The target was a bacterial STAS/SEC14 domain-containing protein.

Target sequence: MEKEVGCFKIWTDENDRRIVYSKGHGVAKAHEVEWLYETIAEFSKGWQDETGWAYVALIEELQQVSPKGSTRYVKLHETLASNHCKYIAYIEGNSYEVSVQAARHKKMSNTPQTENKYFITLDEGLEWLASKGF

Starting minibinder sequence: SREERIEMLENLILSILDILDIPEAPAVAERLAAMSDGEADATVDELIDASKAAQPYPPEKRERLKELLKRGVRELKAARAQ

Computed backbone of the complex, before any changes:
Amino acid sequence: MEKEVGCFKIWTDENDRRIVYSKGHGVAKAHEVEWLYETIAEFSKGWQDETGWAYVALIEELQQVSPKGSTRYVKLHETLASNHCKYIAYIEGNSYEVSVQAARHKKMSNTPQTENKYFITLDEGLEWLASKGF
Amino acid sequence: SREERIEMLENLILSILDILDIPEAPAVAERLAAMSDGEADATVDELIDASKAAQPYPPEKRERLKELLKRGVRELKAARAQ
């Protein structure tokens, strides 16, 4: 499955692992973040079991967001956690402002059932998910 | 716009202070913005060096966090002065 919504592209893993990917660019508007987590929820709805699924966020080309954008990113974390997302790998590259904001959004969502980690490269993030069974 | 840029810079500064568990983060952000650049830089160093939430960070990440907060404060002051 694959879809583009606003500044995001969202797709499922080509090798049928339970992984949803997104890549975004620029300043994500609040409604684009809302479309993002609605689409992720749609793509992951077949994995609402104890095995769960993982999310890979490519944030290298994103920029920092406004308070309204932050509110929607907190809601993203809440939505994914309630939908049995077990792991989120953020691929930050050199984008430090965005990864700091992502850490705040995760903290504010109060979602201990989901584990988040930050990586410079996609390969590192995928290695971590493989170590968790994805 | 200038107002949107100010809002985004304030949100970035608050994001950093919140992950550091700094109490009264909005008030701390305003105090930093009212200082000279030298005083603000020294205060940022003290805040992060004393932060228990930052203790697990590798030294490189702590330095990047200091630089980000210092730069955010400088840019906020400049945007407000426009």

All structures and binding effects here were computed rather than measured, and they may be mistaken.

The first design carried N11H, in helix 1 of the binder. N11 hydrogen-bonded to the backbone of target V65 and S66 and to S70 and R104, and lay against P67. Built from the parent sequence (the best design so far, here the starting one), the variant was predicted to be a far weaker binder. H11 kept the bonds to S70 and R104 but lost those to the backbone, and binder S15 came away from target Q101. The ring probably could not reproduce the geometry of the asparagine amide.

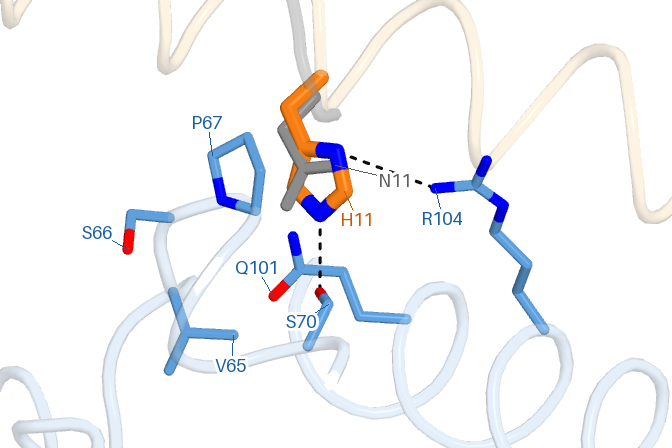
N11H beside target V65, S66, P67, S70, Q101 and R104, with the old side chain gray, the new one orange and the target's residues blue. Dashes in these pictures mark polar contacts in a single prediction; the description keeps to bonds found in a majority of the models.

S15P changed the next turn of the helix, where the serine sat against target Q101 and R104 and hydrogen-bonded to R104. Predicted affinity fell sharply. The complex could not be placed with confidence, leaving no new contacts to interpret. Proline has neither a hydroxyl nor a backbone NH, and may have distorted the helix in the middle of its binding face.

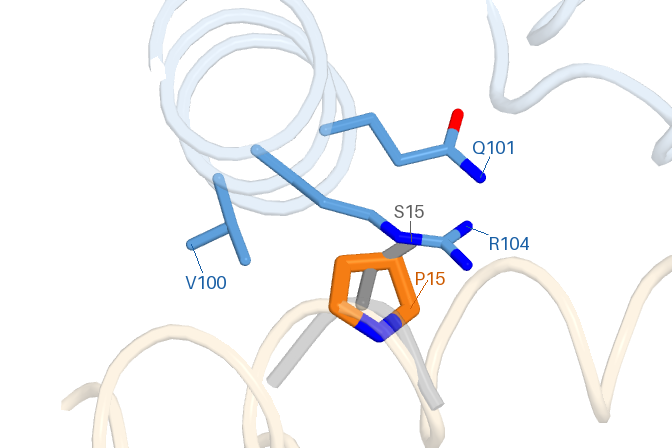
S15P laid onto the earlier design's pose, with target V100, Q101 and R104.

M8G removed a helix 1 side chain that rested on target V27, Q64 and S66. Its computed effect was to weaken binding. G8 only grazed Q64, while binder L12 lost its packing on Q64 and binder K61 its backbone hydrogen bond to target Y96. Glycine presumably left this patch uncovered, and its flexibility may also have loosened the helix.

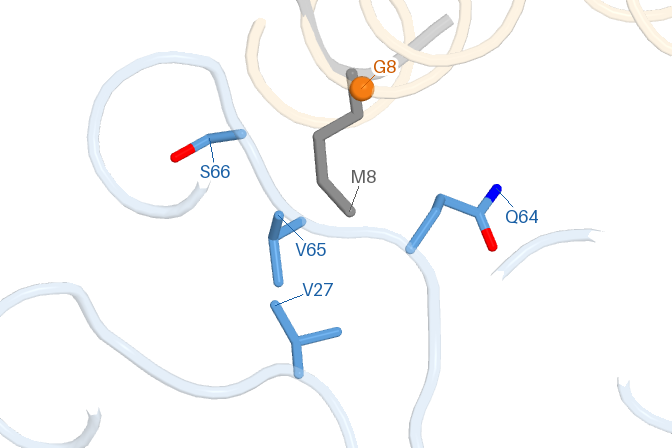
M8G with target V27, Q64, V65 and S66.

I19E put an acid toward the end of helix 1, where the isoleucine lay against target A103 and R104. The expected effect on affinity was severely detrimental. No reliable binding pose emerged. Although target R104 and K107 offered positive charge nearby, the position probably needed a nonpolar group, since burying a carboxylate against an alanine means stripping away its water for little return.

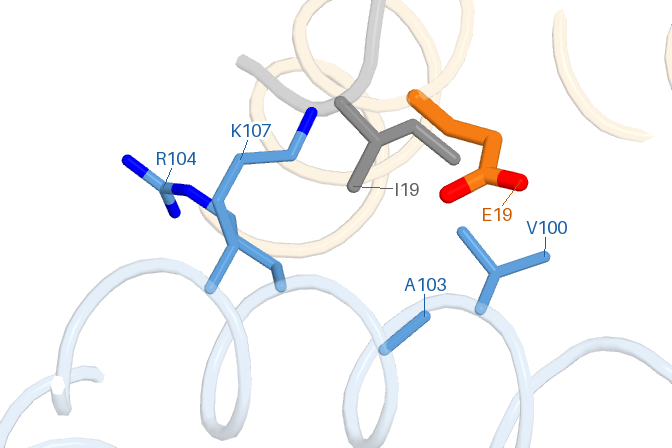
I19E with target V100, A103, R104 and K107.

Y57L lay in a binder loop, where the tyrosine made no consistent contact with the target. Against the parent sequence, this design won on predicted affinity, and the mutation was carried forward. L57 just brushed target Y96, and in helix 4 binder K61 gained packing on Y96 as L68 lost it. Such modest changes did not really explain the gain, though the smaller residue may have let the loop and helix settle differently around that ring.

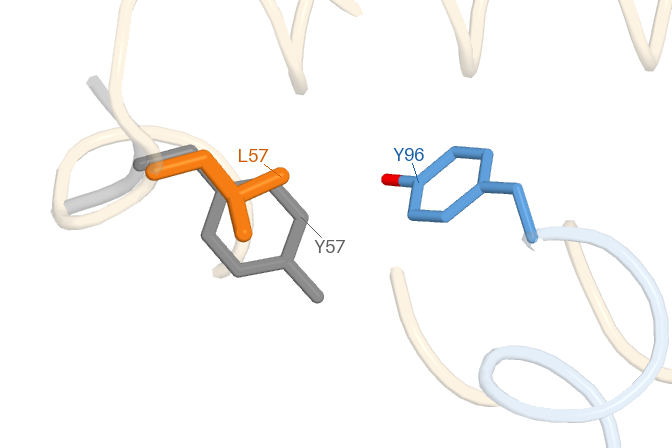
Y57L with target Y96.

N11H was then tried on the Y57L background, where the asparagine still bonded to target S70, R104 and the V65 and S66 backbone. The resulting variant was modelled as the weaker binder. H11 lay against S66, P67 and S70 but hydrogen-bonded only to S70, and binder S15 again lost its packing on target Q101. The missing backbone bonds were common to both histidine designs, which made them the likeliest cause.

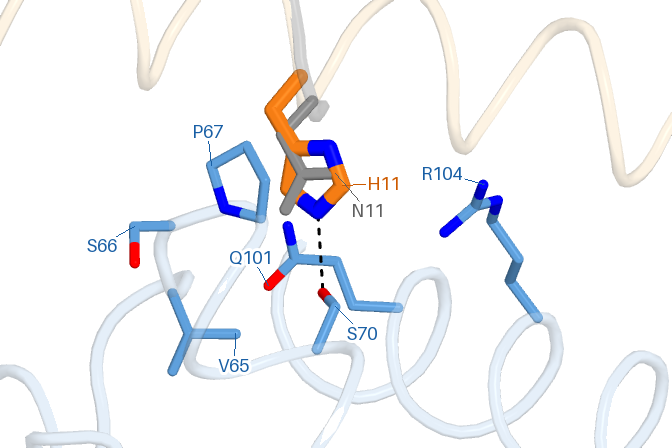
N11H with target V65, S66, P67, S70, Q101 and R104.

E7L replaced a glutamate early in helix 1 that leaned on target P67. The affinity prediction stayed essentially flat, and the parent sequence was kept. L7 made only a glancing contact with P67, while a salt bridge between binder R71 and target E97 reappeared elsewhere. Position 7 seemed to be on the rim of the interface, where a more hydrophobic residue found little to bury.

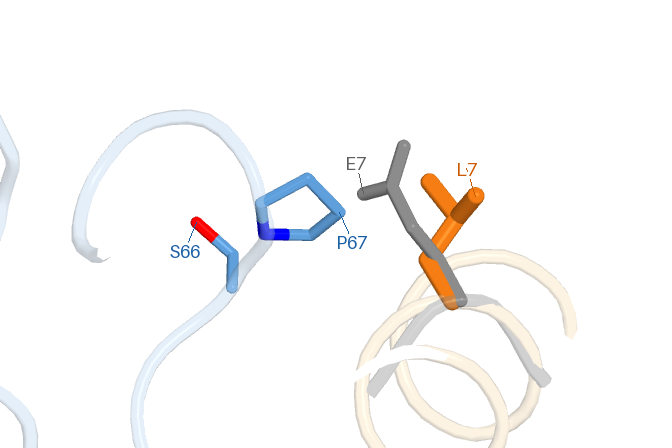
E7L with target S66 and P67.

N11L exchanged the amide that bonded to target V65, S66, S70 and R104 for a hydrocarbon of similar size. What this did in the model was weaken binding. L11 rested on S66 and P67 without any hydrogen bonds, and packing was lost between binder M8 and target S66, binder S15 and target Q101, and binder K61 and target Y96. Approximating the shape of asparagine was apparently not enough in a site lined with polar groups.

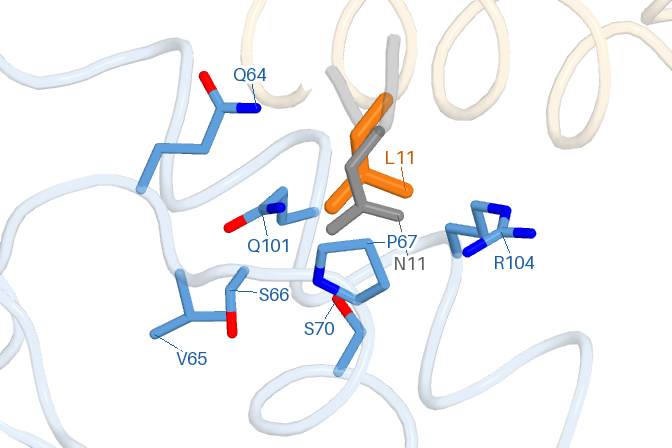
N11L with target Q64, V65, S66, P67, S70, Q101 and R104.

D21Y altered the loop after helix 1, where the aspartate formed a salt bridge with target K107. No appreciable effect on affinity was expected, and the mutation was not kept. Y21 packed against K107 instead. An aromatic ring can lie along the hydrocarbon part of a lysine, and that contact may have roughly compensated for the lost charge pair.

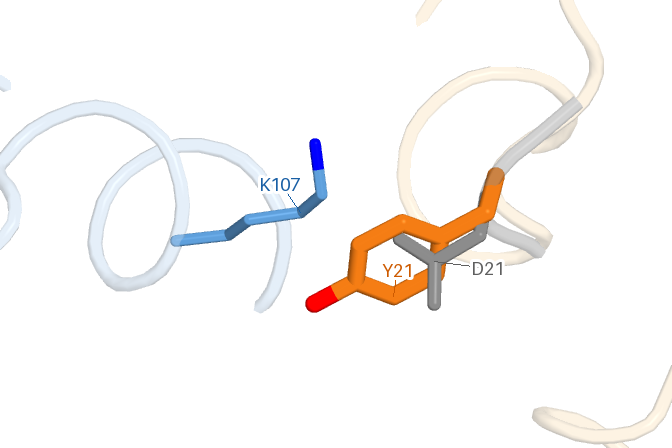
D21Y with target K107.

N11F introduced an aromatic ring where the asparagine bonded to the target's V65 and S66 backbone, S70 and R104. It lost heavily to the parent sequence on predicted affinity. F11 pressed against S66, P67, S70 and R104 with no hydrogen bonds, and binder S15 and K61 lost their packing on target Q101 and Y96, respectively. The ring probably left the polar groups unsatisfied, as leucine had, while adding bulk that was harder to accommodate.

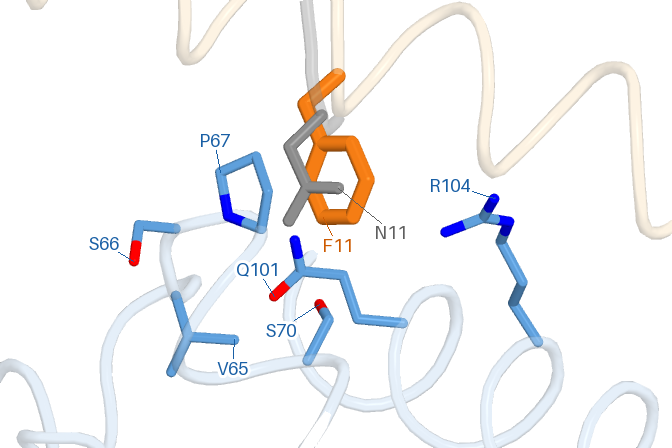
N11F with target V65, S66, P67, S70, Q101 and R104.

L14N changed a helix 1 leucine that only just reached target R104. This variant was computed to bind neither more nor less strongly than the parent sequence, which stayed in place. N14 had no persistent target contact, and binder K61 stopped packing on target Y96. The leucine had presumably contributed too little to the interface to be missed.

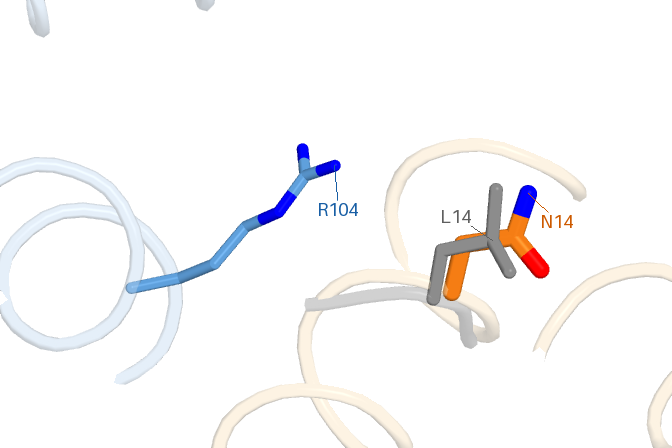
L14N with target R104.

N11T put a shorter polar residue in place of the asparagine and its bonds to target V65, S66, S70 and R104. Predicted affinity went down steeply. T11 merely skimmed V65, P67, Q101 and R104. Binder M8 lost its packing on target V65 and S66, as did binder S15 on target Q101, although the bridge from binder R71 to target E97 returned. Polarity alone did not suffice, probably because threonine lacked the reach and the paired donor and acceptor of the amide. Like histidine, leucine and phenylalanine, it failed to bond to the target backbone.

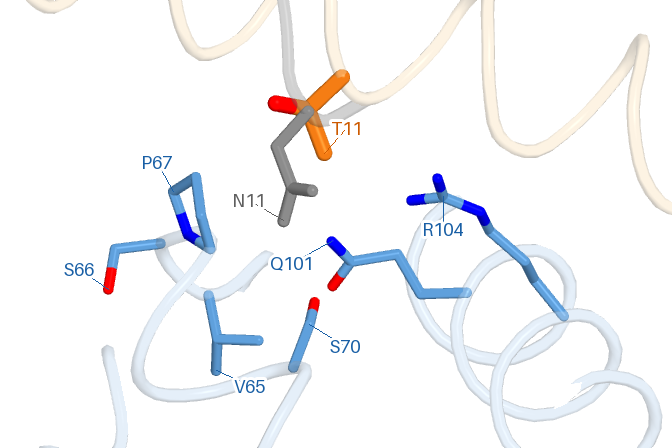
N11T with target V65, S66, P67, S70, Q101 and R104.

L12F enlarged a helix 1 residue whose packing had been confined to target Q64. The mutation was predicted to strengthen binding, and Y57L/L12F became the parent sequence. F12 kept Q64 and extended to target E97, V100 and Q101. In helix 4, binder L68 regained target Y96 and binder R71 paired with E97, while binder M8 lost Q64 and binder K61 lost its backbone bond to Y96. The ring likely filled space that leucine had left open, covering the valine and the aliphatic stems of its polar neighbors.

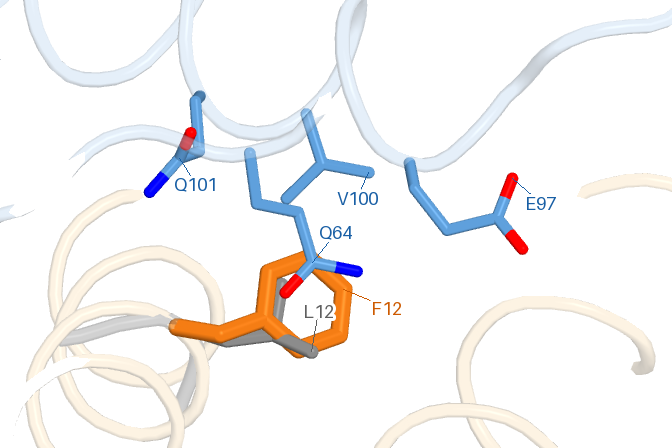
L12F with target Q64, E97, V100 and Q101.

D21Q swapped the loop aspartate that paired with target K107 for a neutral amide. The modelled effect on affinity was detrimental. Q21 hardly contacted K107, and the backbone hydrogen bond from binder I19 to that lysine disappeared. Set beside D21Y, this suggested that position 21 had to engage K107 either through charge or through packing, and glutamine managed neither.

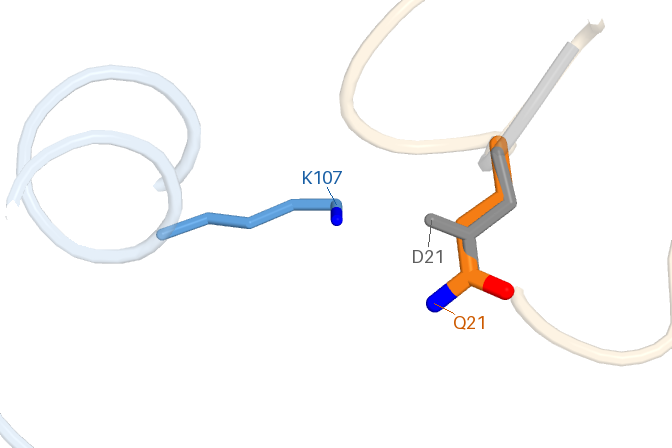
D21Q with target K107.

R71H shortened the helix 4 residue that formed a salt bridge with target E97. The design roughly tied with the parent sequence on predicted affinity and was not taken further. H71 made no lasting contact with the target. The bridge had already come and gone among earlier designs, and it was probably worth little because water competes well for exposed charges.

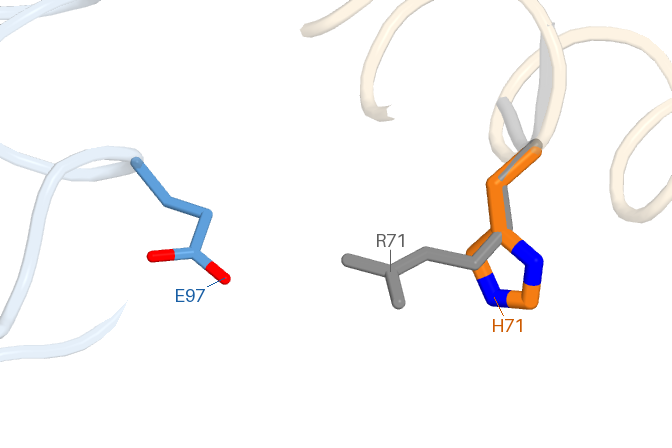
R71H with target E97.

L14Y placed a large aromatic residue at the helix 1 position that had been grazing target R104. The variant was predicted to bind about as well as the parent sequence, which was retained. Y14 likewise only grazed R104, and binder I19 lost its backbone bond to target K107. With asparagine and tyrosine both tolerated, position 14 appeared to lie largely outside the interface. The result also suggested that losing the I19 bond was not, by itself, what had hurt D21Q.

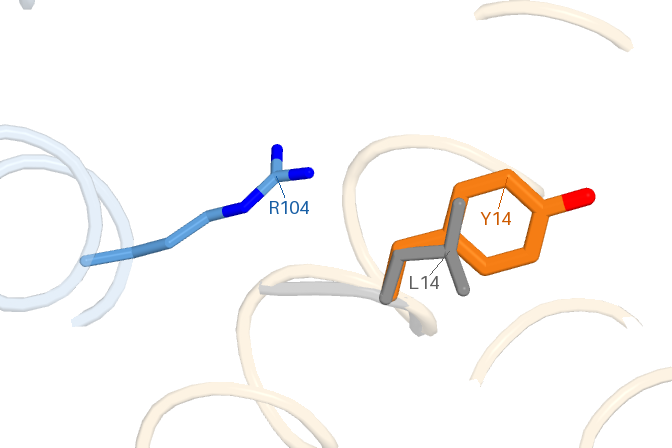
L14Y with target R104.

S15T added a methyl group to the helix 1 serine, which in this parent sequence hydrogen-bonded to target Q101 and sat against Q101 and R104. Its computed effect was to weaken binding greatly. T15 gained packing on target V100 and bonded to R104 instead of Q101, while binder N11 lost its bond to the target S66 backbone. The site was probably too tight for a branched residue, so that even this small addition disturbed the asparagine one turn away.

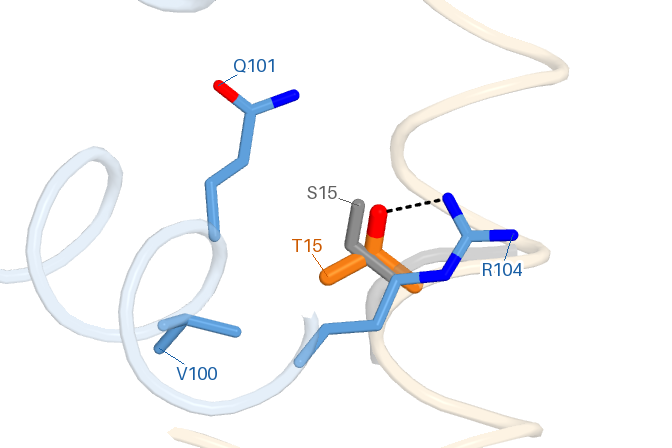
S15T with target V100, Q101 and R104.

The best design overall was Y57L/L12F, which had a confidently modelled interface and was predicted to bind far better than the starting sequence.

Final sequence: SREERIEMLENFILSILDILDIPEAPAVAERLAAMSDGEADATVDELIDASKAAQPLPPEKRERLKELLKRGVRELKAARAQ

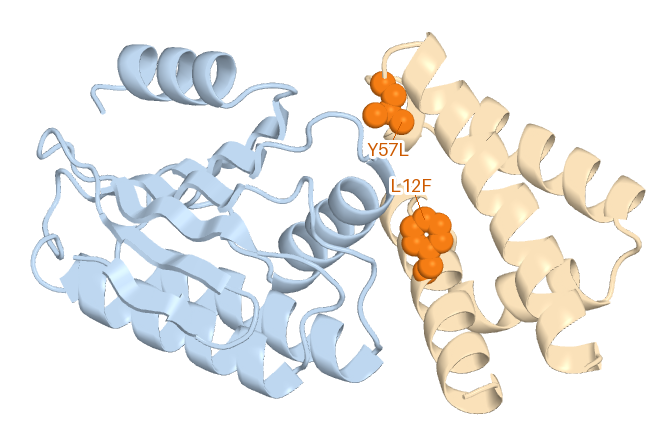
The whole final complex, with the target pale blue, the binder pale orange and the side chains that differ from the start as orange spheres.

The predictions favored a binder whose helix 1 matched this target closely in both shape and hydrogen bonding. Binder position 11 called for asparagine, bonding to the target's V65 and S66 backbone and to S70 and R104, and position 15 for a small serine against target Q101 and R104. Around this polar center, the models preferred nonpolar packing: methionine at binder position 8 over target V27, V65 and S66, phenylalanine at 12 across Q64, E97, V100 and Q101, and isoleucine at 19 against A103 and R104. Binder position 21 needed to hold target K107, with either an aspartate or a tyrosine.

Leucine was favored over tyrosine at binder position 57, near target Y96, for reasons that remained unclear. Binder K61, R64, L65 and L68 packed against Y96 and binder D18 paired with target R104, but these residues were never mutated, so their individual importance was untested. Binder positions 7, 14 and 71 tolerated the substitutions tried. The changes to avoid, according to the predictions, were replacing N11, putting proline or threonine at 15, stripping the side chain from 8, placing an acid at 19, and leaving K107 without a firm partner at 21.